The target is a PepSY domain-containing protein from a Candidatus Woesearchaeota archaeon.

Target sequence: MEFKEALELLKKSDVFKEWKDKNKECYLSFGFHMVEDKSWKIGYYDPSDDKVTSFDVSKEKVTIEPEEEVFKKEKTKVENLDPEKVKIDFVAAVKIAKDLQEAKYEQDKPTKIFGIIQHLDIGQVWNITFVTQRFNTLNVKVDAAEGDVKEENLASLMDWKAK

Starting binder sequence: QNELKAIVDRLEPFFTDPELEKIEKILGKIDEVRKKGGSEEAKKEVKRLLDEVLNLLVYALMRYYAFYGRQ

This is the structural model for those sequences.
């Protein structure tokens, strides 16, 4: 199931319609999917209090998750996601990122692959992350409209605290 | 596994309290299973338990990339 199908299932659901009627200022901010999972996590951001409400979306059901406080850098703006400007689907974005991983990082095989569709300062991107056997992250930002690789970054989870 | 504990500690702000509690229990369970020896069943159970921790780590990374590391 691709993101746009998951978003349509969410919008048609009673749980979302009832929630959205009470939360009109909240806006679509991201979609999250792990490769081989059946569901999407779709998040709506509340700019008034920096909280996010997420929905777990599958073909079988839509469930709302408890509201969470967003841990972000102060003054960082969470931009709304415009799904109409998303032209590259998840499978295509993962393939682009995986071709890059195989070409440049072939020795460090992934154990988990996930993606976030979101609106960053560089535009709307598929933010694809590989978690590898060596405990590295390979992060590849693929332009959601054109499919260009806009950023790539290899980092160690052991160095994450950046002390 | 020690590396995994260190990684979880580094990403602590991105886990929920229930997720951190679950990780602690899973890591303790791994230690118990390893004390019973290296049978094929024990190795499979350790691998399954490690995969559960990796899935929780993915959710922490998702929160990081969705909000904290937005650039």
């Amino acid at each position: 199931m691709e993101f746009k199908e998951a978003l349509e299932l969410l919008k048609k659901s009673d749980v979302f319609k009832e929630w959205k009627d009470k939360n009109k200022e909240c806006y679509l901010s991201f979609g999250f999917h792990m490769v081989e999972d059946k569901s999407w996590k779709i998040g709506y951001y509340d700019p008034s209090d920096d909280k996010v409400t997420s929905f777990d979306v599958s073909k079988e059901k839509v469930t709302i998750e408890p509201e969470e406080e967003v841990f972000k850098k102060e003054k960082t703006k969470v931009e709304n996601l415009d799904p109409e400007k998303v032209k590259i689907d998840f499978v295509a974005a993962v393939k682009i990122a995986k071709d890059l991983q195989e070409a440049k990082y072939e020795q460090d095989k992934p154990t988990k692959i996930f993606g976030i569709i979101q609106h960053l300062d560089i535009g709307q991107v598929w933010n694809i992350t590989f978690v590898t056997q060596r405990f590295n992250t390979l992060n590849v930002k693929v332009d959601a409209a054109e499919g260009d690789v806009k950023e790539e970054n290899l980092a160690s989870l052991m160095d994450w605290k950046a002390k | 596994q020690n590396e995994l504990k260190a990684i979880v500690d580094r990403l602590e702000p991105f886990f929920t309290d229930p997720e951190l509690e679950k990780i602690e229990k899973i890591l303790g369970k791994i230690d118990e299973v390893r004390k019973k020896g290296g049978s094929e069943e024990a190795k499979k159970e350790v691998k399954r338990l490690l995969d559960e921790v990796l899935n929780l780590l993915v959710y922490a990374l998702m929160r990081y990339y969705a909000f904290y590391g937005r650039q």

All structures and binding outcomes here are computed predictions, not measurements.

How does the variant D9N/L61E compare with the starting design?

Result: It is predicted to destabilize the complex greatly. Binder L61, in helix 3, lies among target F114, T137, L157 and W160. Glutamate loses T137 and puts a charge in largely nonpolar surroundings, the likely cost. Position 9, in helix 1, makes no lasting contact either way.

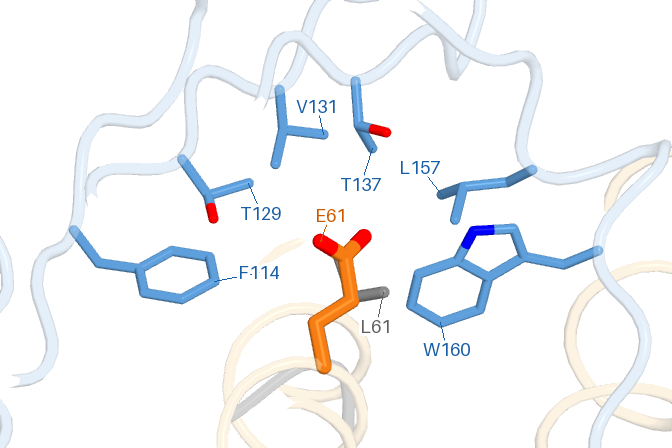
L61E near target F114, T137, L157 and W160, with the old side chain gray, the new one orange and target residues blue. In every panel, a dashed line is a polar contact in that particular model; the description keeps to bonds found in a majority of the models.

What does F14W/L57P do to the starting design?

Result: The variant underperforms by a wide margin in silico. In helix 1, W14 keeps target F71 and adds A162. Binder L57 only grazes target L157, but proline there probably disrupts helix 3, which carries much of the interface.

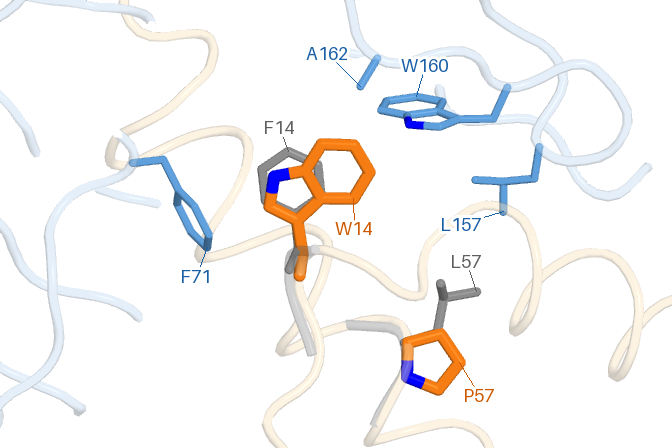
F14W and L57P with target F71, L157, W160 and A162.

How does M62K/Y68E, both in helix 3, fare?

Result: The pair is predicted to destabilize the complex. K62 retains target F30, F32 and I116 but loses K41, whose like charge may repel it. E68 trades tyrosine's contacts with target F71, K72 and K73 for a salt bridge to K141. Either change could be responsible.

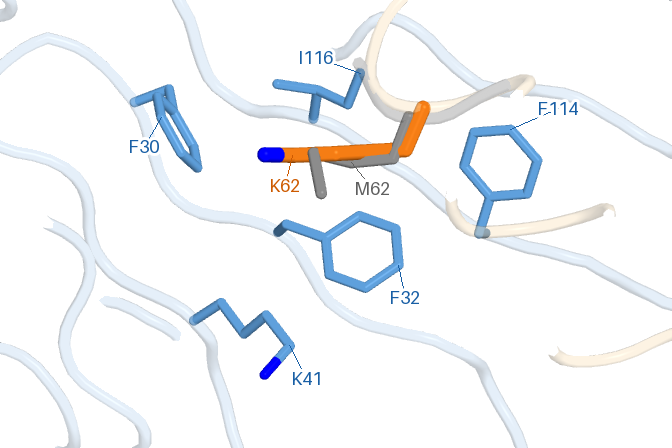
M62K among target F30, F32, K41 and I116.

What follows from L57F/F67Y in helix 3?

Result: Predicted stability is about the same, so the starting design remains the running best. Binder F57, like leucine, just brushes target L157. Y67 keeps target F30, V52 and V70, loses V78 and hydrogen-bonds to E68, apparently an even exchange.

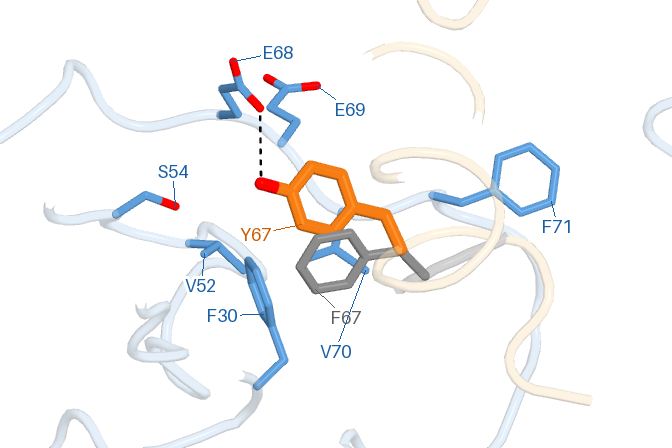
F67Y beside target F30, V52, E68 and V70.

What is the effect of Q1S/V53A?

Result: This variant outperforms the starting design in silico and becomes the running best. Neither the binder's first residue nor position 53 in helix 3 holds the target, before or after. Binder L4 newly meets target F135, but the contacts do not really explain the gain.

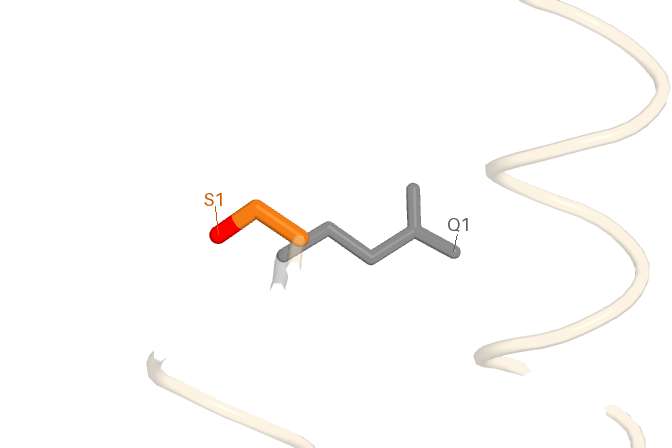
Q1S, with no target residue close enough to draw.

With Q1S/V53A carried forward, how does Y65N/F67L perform?

Result: It underperforms the running best in silico. Binder Y65 lies against target F114, T129, N139 and W160 and hydrogen-bonds to T137; asparagine gives these up for I116 and a backbone hydrogen bond to Q118. L67 loses target F30 and V78 while gaining E68 and a backbone bond with F71. The new bonds seem not to repay the loss of aromatic surface.

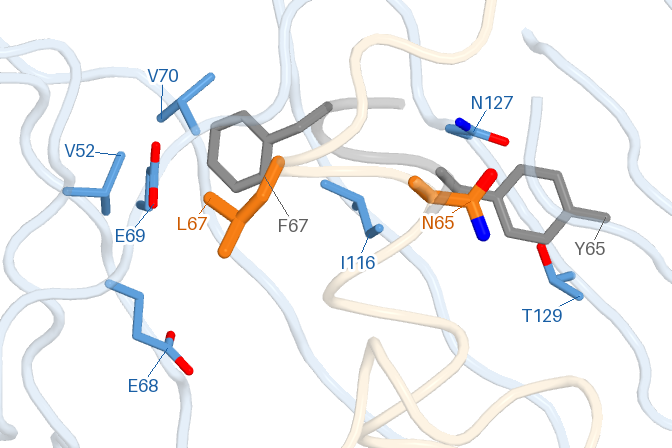
Y65N and F67L with target V52, E68, V70, I116 and T129.

What happens with Y59L/Y65W in helix 3?

Result: The variant is level with the running best in silico and is not kept. L59 holds target F32 but releases K41. W65 rests against target N127 and N139, with a backbone hydrogen bond to Q118. A large ring may matter more here than tyrosine's exact partners.

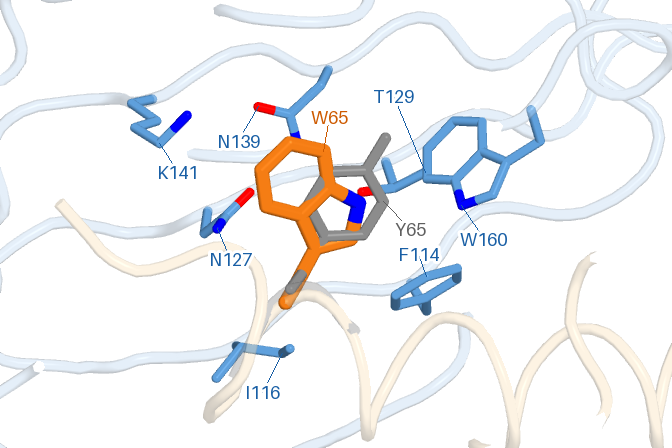
Y65W near target F114, N127, N139 and W160.

Where does R10N/Y68V stand against the running best?

Result: No real change in stability is predicted, and it is set aside. In helix 1, R10 hydrogen-bonds to the backbone of target M158 and W160; asparagine bonds to that of L157 and M158 instead. V68 keeps only target F71, suggesting that tyrosine's further reach to K72, K73, A162 and K163 is dispensable.

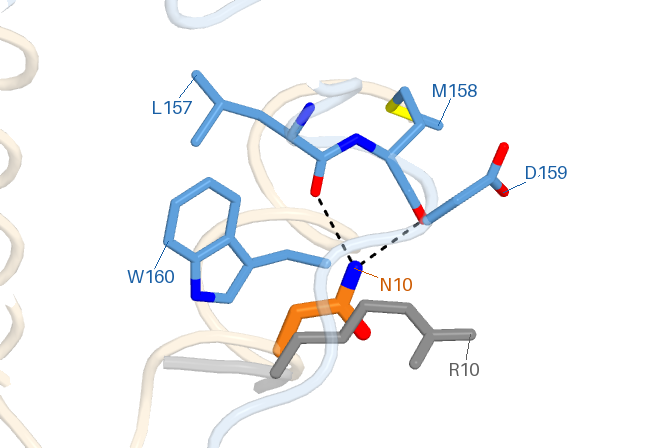
R10N beside target L157, M158, D159 and W160.

How does the complex respond to E3L/L61Y?

Result: These substitutions are predicted to destabilize it. In helix 1, L3 keeps target F135 and exchanges M158 for L157. Y61 retains leucine's partners and adds target V131, yet binder I7 and R10 lose contacts with M158. The bulkier ring may push helix 1 out of place, though position 3 could contribute.

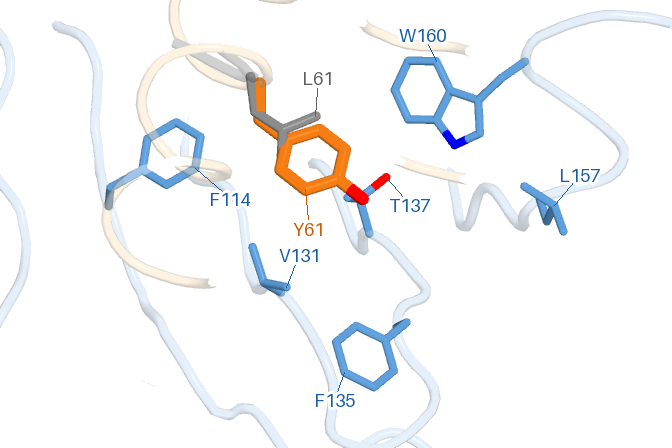
L61Y among target F114, V131, F135, T137 and W160.

What if L61Y is paired with A66G?

Result: In silico, the variant falls far below the running best. The binder shifts on the target, and Y61 loses target W160. In helix 3, G66 lacks alanine's backbone hydrogen bond to target Q118 and only skims F71 and K72. Glycine may loosen the helix, compounding an awkward fit at 61.

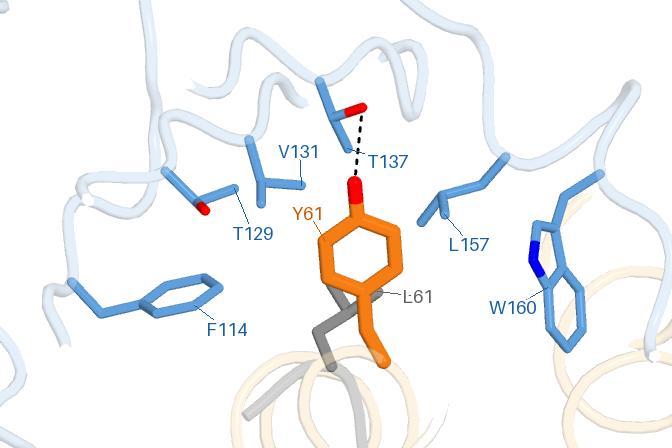
L61Y with target F114, T137, L157 and W160.

How does I7V/Y68K compare?

Result: Destabilization is predicted. The shorter V7, in helix 1, keeps target F135 and L157 but no longer reaches M158. K68 makes only glancing contacts, near target K161 and K163. Since valine was tolerated at 68, the cause may be charge repulsion rather than the missing ring, or else the trimmed position 7.

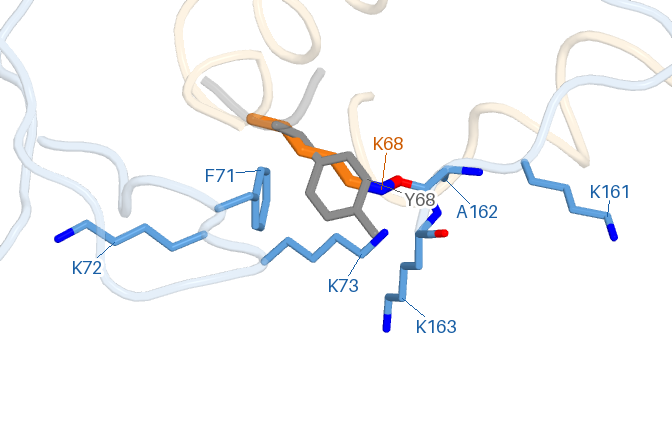
Y68K near target F71, K72, K73, K161 and K163.

What does L61N/Y68S do?

Result: It is predicted to destabilize the complex severely. N61 keeps only target F114, losing T137 and W160, and binder Y65 also parts from W160. S68 leaves target F71 and merely brushes T76. Two small polar side chains probably leave too much nonpolar surface uncovered.

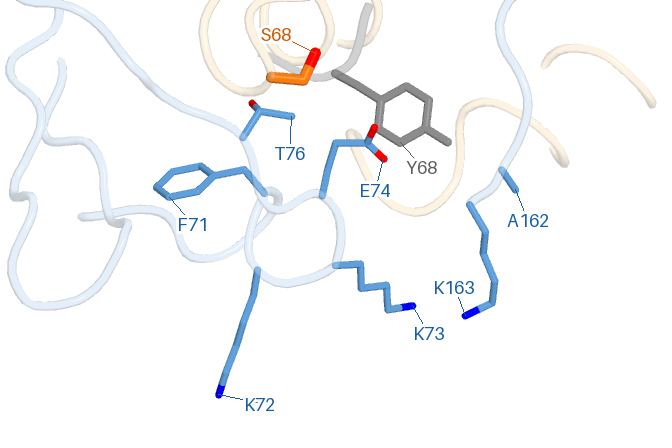
Y68S with target F71, K72, K73, T76 and A162.

How does L4F/F14I, both in helix 1, perform?

Result: The running best outperforms it in silico. F4 makes only slight contact with target F135, where leucine sat snugly. I14 loses target F71, as does neighboring binder P13. Contact with F71 may need an aromatic ring at 14, but neither substitution is tested alone.

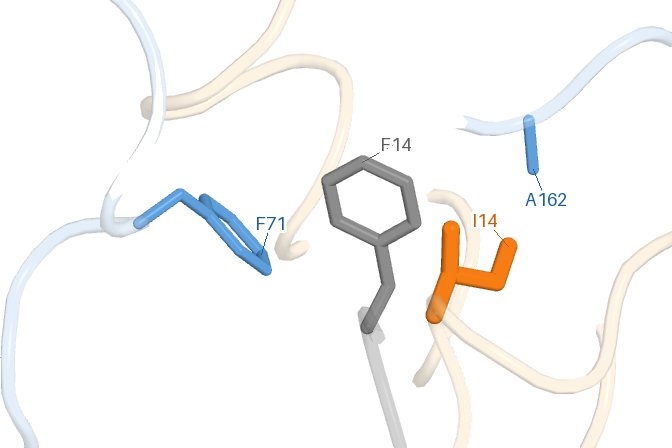
F14I near target F71 and A162.

What is the outcome of A6T/G69E?

Result: The pair is predicted to stabilize the complex and becomes the running best. In helix 1, T6 settles against target M158, which alanine hardly reached. In the binder's C-terminal loop, E69 forms a salt bridge with target K141 where glycine had no steady partner, and binder R70 gains one with target D121. Better nonpolar fit and charge pairing could both contribute.

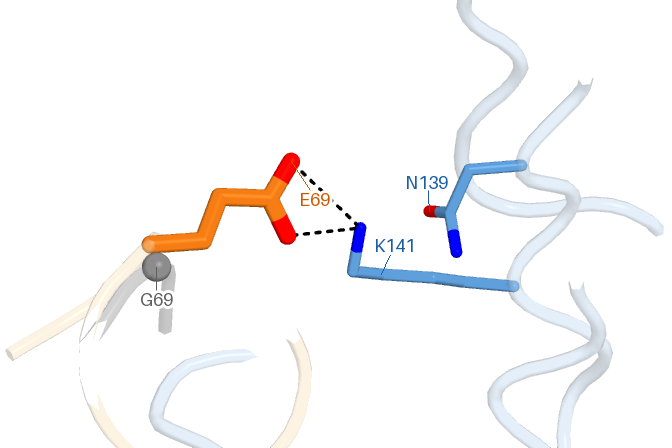
G69E beside target N139 and K141.

With A6T/G69E also carried forward, how does R10N/F67W fare?

Result: It matches the running best in silico without replacing it. N10 again hydrogen-bonds to the backbone of target L157 and M158. W67 covers target F30, V70 and V78 but loses V52, so this patch appears to accept different aromatic rings.

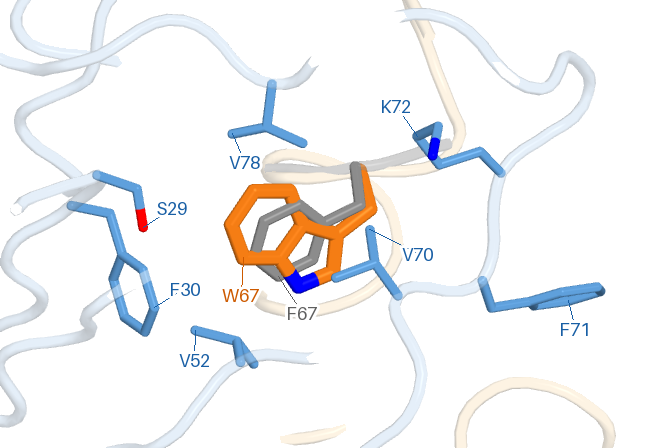
F67W among target F30, V52, V70 and V78.

What does E3F/N55V change?

Result: Predicted stability barely moves, and the running best stays. F3 keeps target M158 but loses F135. In helix 3, V55 gives up asparagine's hydrogen bond to target K112 and sits only loosely by M34. That bond seems nonessential, unless F3 offsets its loss.

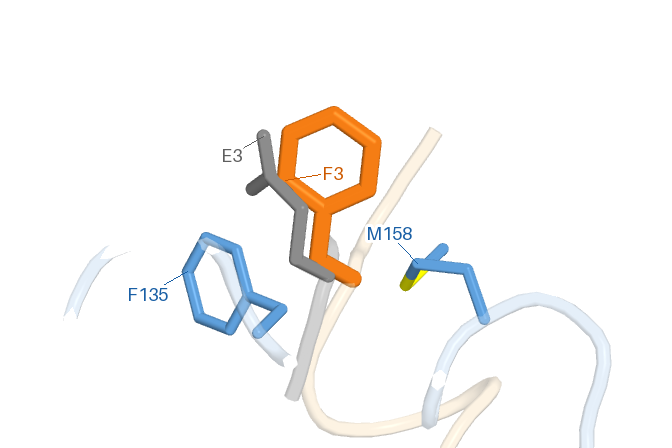
E3F near target F135 and M158.

The best design overall carries Q1S/A6T/V53A/G69E. It outperforms the starting design in silico, and its interface is predicted with confidence.

Final binder sequence: SNELKTIVDRLEPFFTDPELEKIEKILGKIDEVRKKGGSEEAKKEVKRLLDEALNLLVYALMRYYAFYERQ

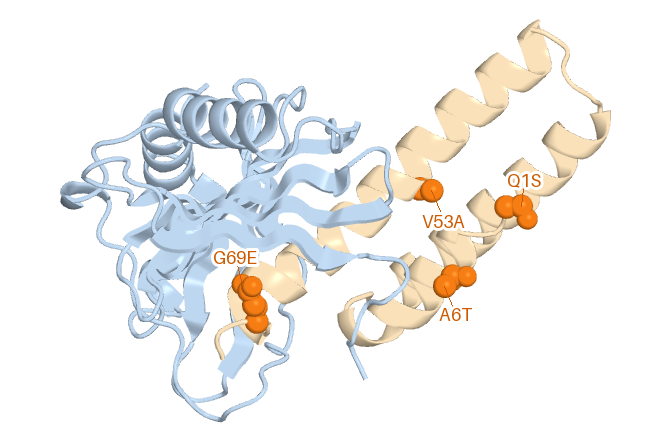
The final complex, with the target pale blue, the binder pale orange and side chains that differ from the start as orange spheres.

What does this target want from a binder?

The predictions favor an intact helix 3 laying nonpolar side chains across the target's strands. Leucine is preferred at binder position 61, against target F114, T137, L157 and W160: every variant with a charged, polar or bulkier residue there underperforms, though always alongside another substitution. Binder V58 and M62 cover the neighboring surface around target F32. Positions 65 and 67 appear to need aromatic rings, with tyrosine or tryptophan at 65 and phenylalanine, tyrosine or tryptophan at 67. Position 68 accepts tyrosine or valine against target F71.

In helix 1, the predictions favor binder T6 and I7 against target M158, arginine or asparagine at 10 to bond with the nearby target backbone, and F14 beside target F71. Charges appear best placed at the edges, pairing binder D51, R63, E69 and R70 with target K112, E68, K141 and D121, respectively. The predictions argue against proline or glycine within helix 3, lysine at 62, and charged or small polar residues at 68, although each is seen only in a double substitution.